# A nanobody against a ubiquitin-like protease domain from Saponaria officinalis

Target, a ubiquitin-like protease family profile domain-containing protein: MFRYEWLNISILQGWGSFLYHYGATLEVNGMVGYLCPERLSSYLHDARAMQKYVADALKIHENKRYVMGAFFENNHWMLVVFCLEDYYACILDSLQAEKKEMKIIEELKLSWILNCVQCGKRHLTRKNELECKIIKCPQQPRSYECGYYVMKWMYDITVNYSKRKDSLENCVSGSNMTAQDMDQARELCSKFCKDNLQCG

Starting nanobody: QVQLVESGGGLVQPRGSLRLSCAASGFTSDTPVNSWYRQAPGKEREMVSTIRRFTGRTNYSDSVKGRFTISRDNAKNTVYLHMNSLKPEDTAVYYCNASSRSDSPWGQGTQVTVSS

The predicted pose of the binder on its target:
């Protein structure tokens, strides 16, 4: 695996699986859920399948604090995090200086509506419309690093932020993404690949 | 199936205090009890207070703000309502709920009666 290449979808799928199992050892699986990046990213050529997948996943995870998934749009990996207790979603984008339209936002809102219909929500301040926020977060200096930013955020949300009383926005905006953090993310990815993807 | 059991109600004099508690049983998951409602005779059930499980953020109806305090013990999956400065208008059956679930049932409730 090359240090300066964009991460492929298989690595991000495996990372989510790793974090699910690691989260079980930390007893945080009641707080966080993970979406498959391939199914989450499929909206550009099968929007209805993606909407159904997300709606079904949100039903399964209805009592979790955070449900997150990596997605790929405009040649760029980003992370969506559903903040279920407060009925909004955050988009973490390490390259916000570039103006871009995000087609995923409309699909997330449609998925949310489908979930509300399937679940018959009884919340007193219930909303049928999902608020999607692109939040302040660490910014990458290079175009190919976005996958590692997503991996580190998924790790921090699972391990560090899931138990904190602060909002996700405050946890993420107050964090640093140093060269050491990026090295840590790359090292974790490399170790994960050696341990789980290199079979005899 | 979720089963919700409210307790702590009773007869109190005006400006008195009560502490309600609610426990959930039959849960196989992390579904939290997170809210209190009340229903006076002949009236619709209304929200009294809510609490966020993870942040601890609370919300109160205007009629109880400053007098009632909601709290939660996450380890016991139990929610409490500390009611101070009680008024005859607070007389109602009080119910807890896991309002994040579409199918959360109502328990039998606990009667709070504030004498006039």
């Amino acid at each position: 695996m090359f240090r300066y290449e964009w991460l492929n979808i298989s690595i991000l799928q495996g990372w989510g699986s790793f974090l699910y199992h690691y989260g079980a050892t930390l007893e945080v699986n009641g707080m966080v859920g993970y979406l498959c990046p391939e199914r989450l990213s499929s909206y550009l050529h099968d929007a209805r399948a993606m909407q159904k997948y997300v709606a079904d996943a949100l039903k399964i995870h209805e009592n979790k604090r955070y449900v997150m998934g990596a997605f790929f749009e405009n040649n760029h990996w980003m992370l969506v995090v559903f903040c279920l207790e407060d009925y909004y979603a955050c988009i973490l984008d390490s390259l916000q200086a570039e103006k871009k339209e995000m087609k995923i936002i409309e699909e997330l809102k449609l998925s949310w509506i489908l979930n509300c219909v399937q679940c018959g929500k009884r919340h007193l301040t219930r909303k049928n419309e999902l608020e999607c926020k692109i939040i302040k977060c660490p910014q990458q200096p290079r175009s190919y690093e976005c996958g590692y930013y997503v991996m580190k955020w998924m790790y921090d949300i699972t391990v560090n932020y899931s138990k904190r009383k602060d909002s996700l926005e405050n946890c993420v905006s107050g964090s640093n993404m140093t060269a050491q953090d990026m090295d840590q993310a790359r090292e974790l990815c490399s170790k994960f690949c050696k341990d789980n993807l290199q079979c005899g | 199936q979720v089963q919700l059991v409210e307790s702590g109600g009773g007869l109190v004099q005006p400006r008195g205090s009560l502490r309600l508690s609610c426990a959930a049983s039959g849960f196989t998951s992390d579904t939290p009890v997170n809210s209190w409602y009340r229903q006076a005779p002949g009236k619709e059930r209304e929200m009294v207070s809510t609490i966020r499980r993870f942040t601890g953020r609370t919300n109160y109806s205007d009629s109880v703000k400053g007098r009632f305090t909601i709290s939660r013990d996450n380890a016991k999956n139990t929610v409490y309502l500390h009611m101070n400065s009680l008024k005859p208008e607070d007389t109602a059956v009080y119910y807890c709920n896991a309002s994040s679930r579409s199918d959360s049932p109502w328990g039998q409730g606990t009667q709070v009666t504030v004498s006039s």

The starting binder sits against two target loops, one running from E62 to R65 and the other holding the acidic pair E85 and D86. Its CDR3 also reaches target C119, on a nearby helix. Numbering is sequential along each chain, with no antibody scheme applied.

None of these binders has been made or assayed; all structures and binding effects are computed. Each candidate is built on the running best and compared with it.

## CDR1 and CDR2 against the target loops

The first candidate, P32→R, replaces a CDR1 proline that rests against target N63. It is expected to weaken binding. No reliable pose emerges, so the arginine's contacts are unknown. In these surroundings, the proline may help hold the loop in shape.

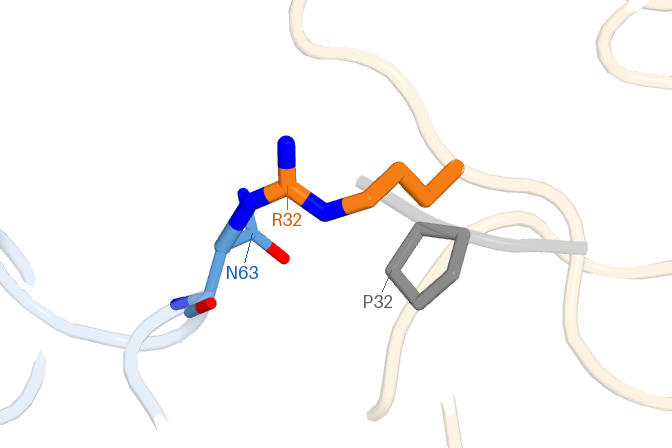
P32→R near target N63, with the old side chain in gray, the new one in orange and target residues in blue. Each close-up shows one of several predicted models, with close polar atoms joined by dashes; the text follows the consensus of the predictions, so the two can differ.

R52→E reverses the charge of a CDR2 arginine that lies against target E85, hydrogen-bonds to its backbone and forms a salt bridge with target D86. The variant shows reduced predicted binding. Its placement is uncertain, but a carboxylate facing two acidic residues would probably be repelled.

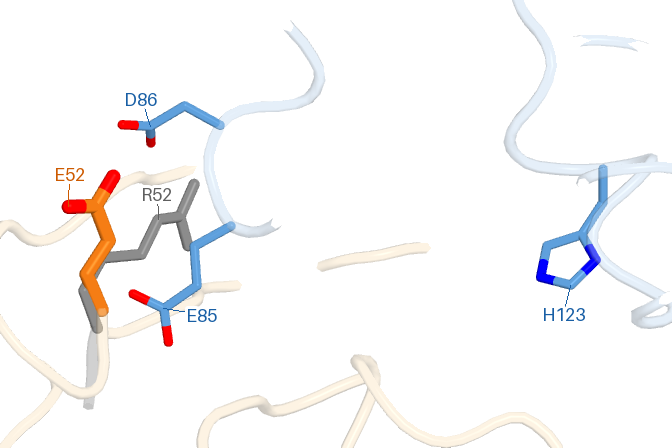
R52→E with target E85, D86 and H123.

D30→F + R57→L makes two charged positions hydrophobic. Binder D30 grazes target G30 and N63, while binder R57 is a second salt-bridge partner for target D86. The model predicts a weaker interface and settles on no pose. Leucine cannot pair with an acid, though the phenylalanine may share the blame.

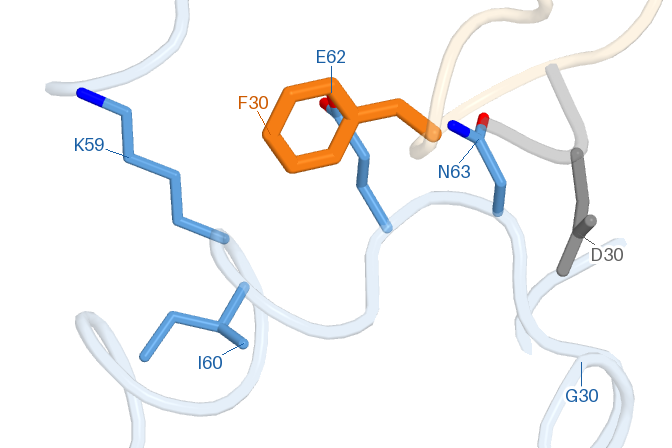
D30→F, overlaid on the earlier pose, near target G30, E62 and N63.

F54→H alters the CDR2 ring that packs against target M31, K64 and R65. Predicted affinity falls, and the complex cannot be placed with confidence. Methionine and the aliphatic stems of lysine and arginine offer a nonpolar surface, which plausibly suits phenylalanine better than the smaller, more polar histidine.

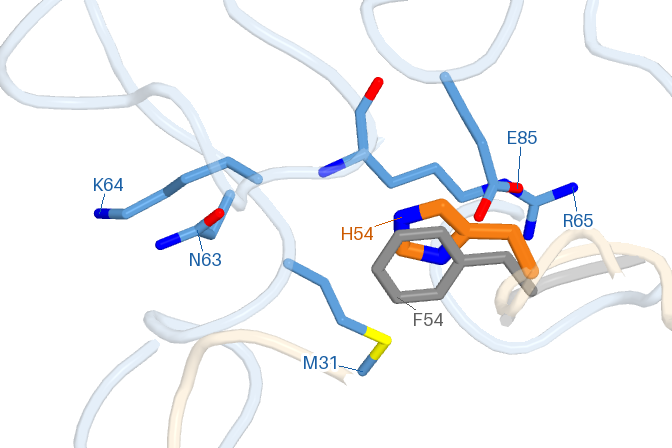
F54→H, overlaid on the earlier pose, with target M31, K64 and R65.

## The CDR3 serines and the neighboring loops

T31→Y + S99→K + S100→K + S102→A acts mostly on CDR3. Binder T31 has no steady contact, S99 brushes target H123, and S100 hydrogen-bonds to target N63. Binder S102 packs on target C119 and makes hydrogen bonds with C119 and R122. Together, the mutations are a predicted setback, with no dependable pose. Lost serine hydrogen bonds or added bulk could be responsible.

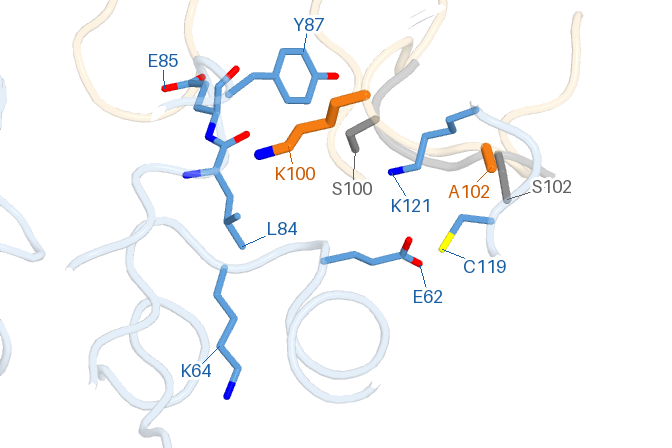
S100→K and S102→A near target E62, Y87 and C119.

In S29→G + F54→A + S102→T + S104→E, binder S29 and S104 start without steady contacts, F54 covers the patch around target M31, and S102 meets target C119 and R122. This variant is predicted to be a weaker binder than the running best. Its pose is unresolved. Removing the ring is a likely cause, consistent with F54→H, but it is one mutation among several.

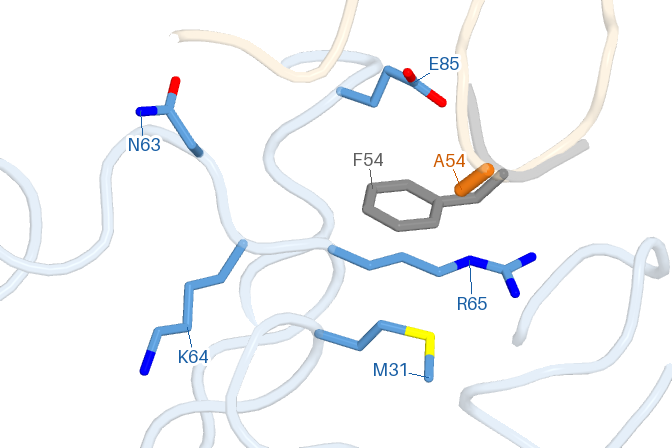
F54→A, overlaid on the earlier pose, with target M31, K64 and R65.

R52→K + R53→F + S99→Y + S100→P replaces binder R52, which grips target E85 and D86, and R53, which hydrogen-bonds to the target's N63 backbone and, through its own backbone, to E85. Also replaced are the serines beside target H123 and N63. The expectation is weaker binding, and no convincing pose appears. Phenylalanine has no side-chain hydrogen-bond donor and proline restricts the backbone, but their effects cannot be separated.

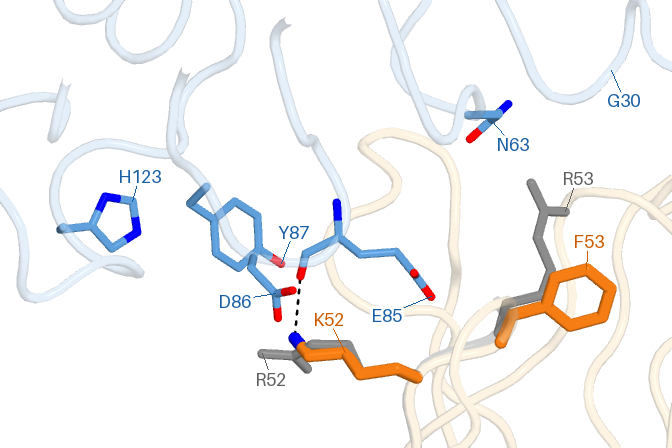
R52→K and R53→F near target N63, E85 and D86.

D30→N + P32→R + S99→E + S100→N returns to the light contacts of binder D30 and S99, the packing of P32 on target N63, and the hydrogen bond from S100 to N63. The variant shows improved predicted binding and becomes the running best.

The new side chains only skim the target, but the pose shifts. Binder R53 now packs on target N63, F54 packs on target E85, and T55 makes a backbone hydrogen bond to E85. The gain may therefore come from a better-seated CDR2. P32→R is unfavorable alone, so its effect evidently depends on its companions.

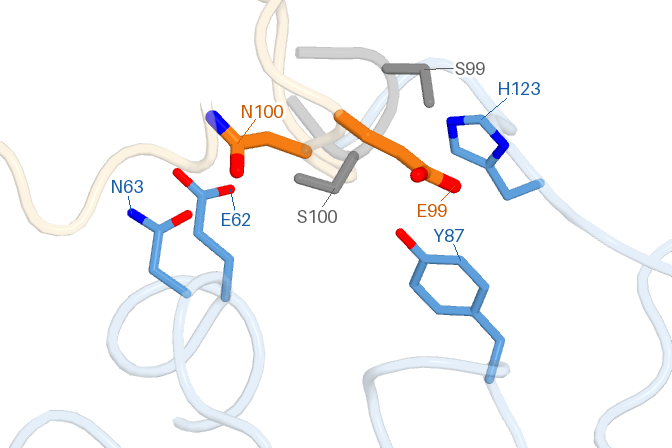
S100→N and S99→E with target E62, N63, Y87 and H123.

## The margins of the interface

N34→M + D103→S changes a CDR1 and a CDR3 residue, neither in steady contact with the target. The model predicts a stronger interface, and both mutations are carried forward.

Neither new residue makes a steady contact either, yet the pose moves again. Binder R32 now packs on target E85 and hydrogen-bonds to its backbone and to target Y87, while binder R53 loses its packing on target N63. The effect seems indirect, perhaps through loop shape or the removal of a negative charge near an acidic site.

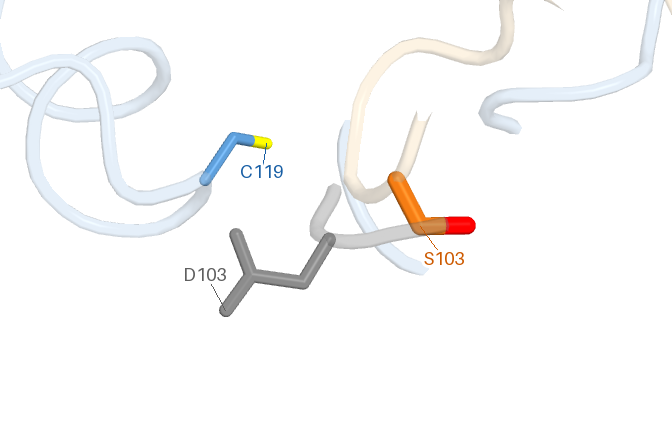
D103→S with target C119.

T31→P substitutes a CDR1 threonine that has no lasting contact with the target. Predicted affinity rises, making this the running best. The proline also stays clear of the target, but binder S29 gains a hydrogen bond to target N63, and binder R101 a backbone hydrogen bond to target Y87. Proline may stiffen CDR1 in a shape that fits the site.

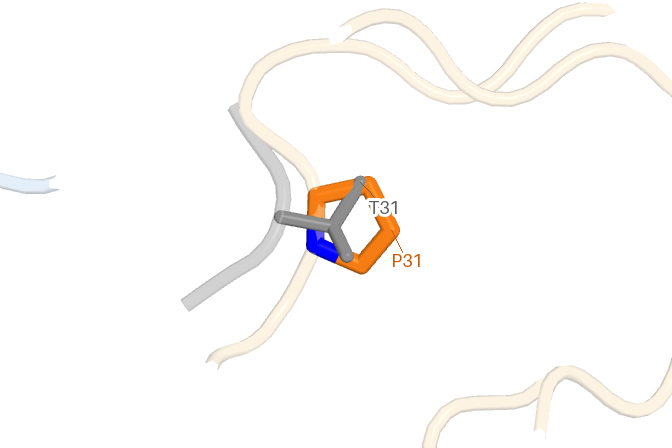
T31→P, with no target residue close enough to be drawn.

## The helix face and the acidic loop

R101→G removes a CDR3 side chain that begins as a salt-bridge partner of target E62. In the running best, R101 packs against target E62, Y87 and the helix residues W112, C116 and C119, and hydrogen-bonds to N115 and Y87. The mutation is a large predicted setback.

Glycine only grazes target E62, C119 and H123. The pose shifts, binder R32 turns toward target E62 and L84, and binder R53 and T55 each lose a contact. R101 appears to anchor the whole arrangement.

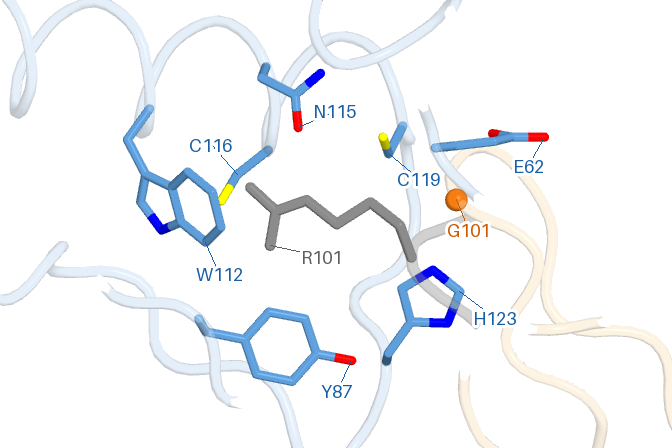
R101→G with target E62, Y87, W112, N115, C116 and C119.

S29→F + R52→Y replaces the binder serine that hydrogen-bonds to and packs on target N63, and the arginine that packs on target E85 and pairs with D86. Predicted binding is about the same as for the running best, which is retained. F29 makes no steady contact, and Y52 keeps the packing on E85 without the salt bridge. The lost polar contacts seem dispensable here, although the mutations could offset each other.

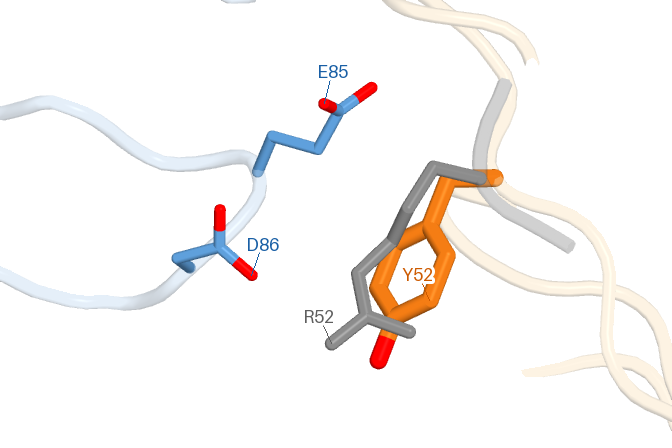
R52→Y with target E85 and D86.

R52→W + T55→P + R57→K + R101→H affects both binder arginines paired with target D86, the threonine that packs on and hydrogen-bonds to target E85, and the arginine against the helix. Binding is expected to weaken greatly, and no reliable pose is found. Proline lacks threonine's hydroxyl and backbone NH, and histidine lacks arginine's reach; either loss could contribute.

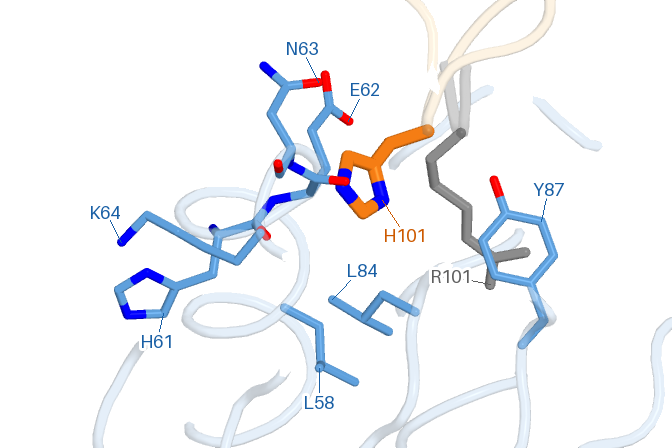
R101→H, overlaid on the earlier pose, near target E62, N63, L84 and Y87.

R101→W puts a large aromatic group in place of the arginine spanning target E62, Y87 and the helix. The variant shows sharply reduced predicted binding. Tryptophan packs on target K59, E62, N115 and C119 and makes a backbone hydrogen bond to E62, but misses Y87, W112 and C116. Binder R32, R53 and T55 rearrange as they do with glycine. Bulk alone apparently cannot replace a long, flexible, positively charged side chain.

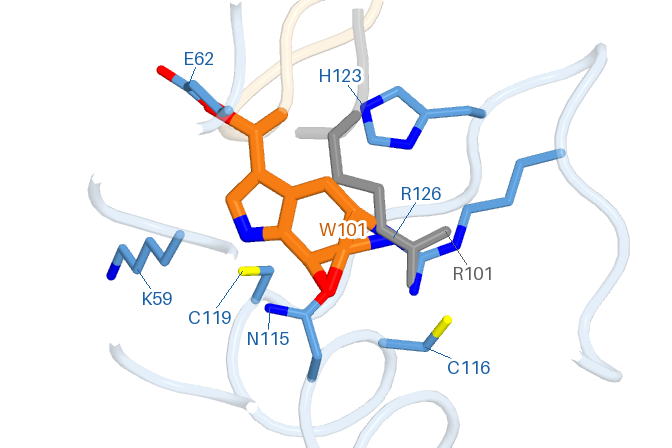
R101→W with target K59, E62, N115, C116 and C119.

R32→Y exchanges the CDR1 arginine that packs on target E85 and Y87 and hydrogen-bonds to the E85 backbone and to Y87. The model predicts a much weaker interface. Tyrosine hydrogen-bonds to the target backbone at E62 and K64 and packs on L84 and E85, but leaves Y87. Binder T55 loses its packing on target E85, and binder R101 loses its hydrogen bond to Y87 and its packing on C116. In this pose, R32 probably helps seat the other loops.

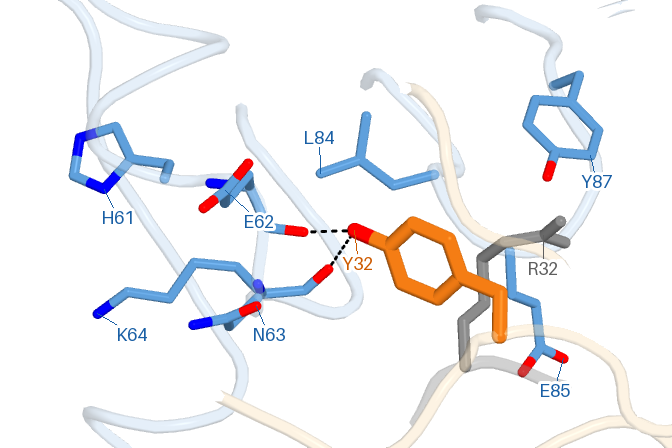
R32→Y with target E62, K64, L84, E85 and Y87.

R52→H + F54→R + R57→N + E99→M replaces both binder partners of target D86, the ring that contacts target M31, K64, R65 and E85, and a glutamate with no steady contact. This is a large predicted loss of affinity, with no trustworthy pose. Plausibly, D86 is left without a cation while the new arginine faces the target's positive K64 and R65, though neither effect is isolated.

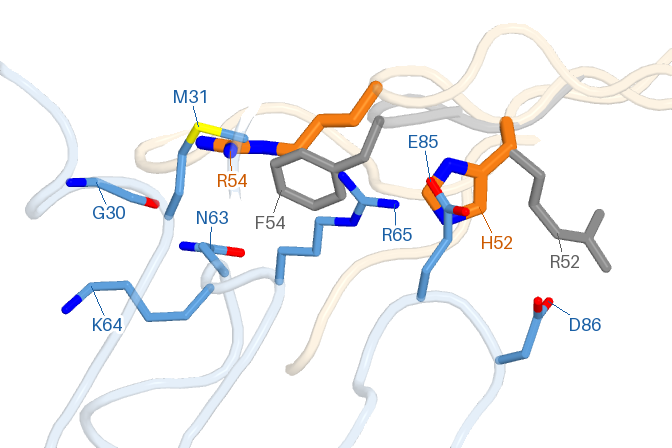
F54→R and R52→H, overlaid on the earlier pose, with target M31, K64, R65, E85 and D86.

## What the target asks of a binder

The best design overall carries D30→N + T31→P + P32→R + N34→M + S99→E + S100→N + D103→S. It is predicted to bind far better than the starting nanobody, with moderate confidence in the modelled interface.

Its sequence: QVQLVESGGGLVQPRGSLRLSCAASGFTSNPRVMSWYRQAPGKEREMVSTIRRFTGRTNYSDSVKGRFTISRDNAKNTVYLHMNSLKPEDTAVYYCNAENRSSSPWGQGTQVTVSS

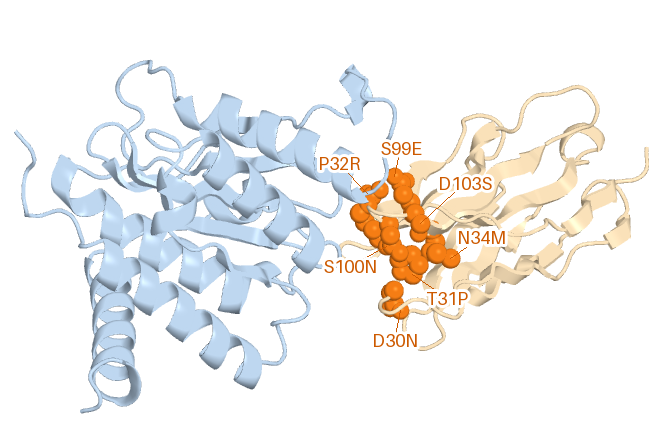
The final complex, with the target in pale blue, the binder in pale orange and the side chains that differ from the start as orange spheres.

The predictions favor arginine at binder position 101, spanning target E62, Y87 and the helix from W112 to C119. They favor another at position 32, against target E85 and Y87, provided the surrounding loops support it. Proline at binder 31 helps without touching the target.

In CDR2, they favor phenylalanine at 54 over target M31, K64 and R65. Binder R53 and T55 supply hydrogen bonds to target N63 and E85, and R57 pairs with target D86, though none of these is varied alone. Position 52 seems more permissive, accepting tyrosine alongside S29→F.

The changes to avoid, on these predictions, are an acid at binder 52, a small or polar residue at 54, tyrosine at 32, and any of the tried replacements for R101.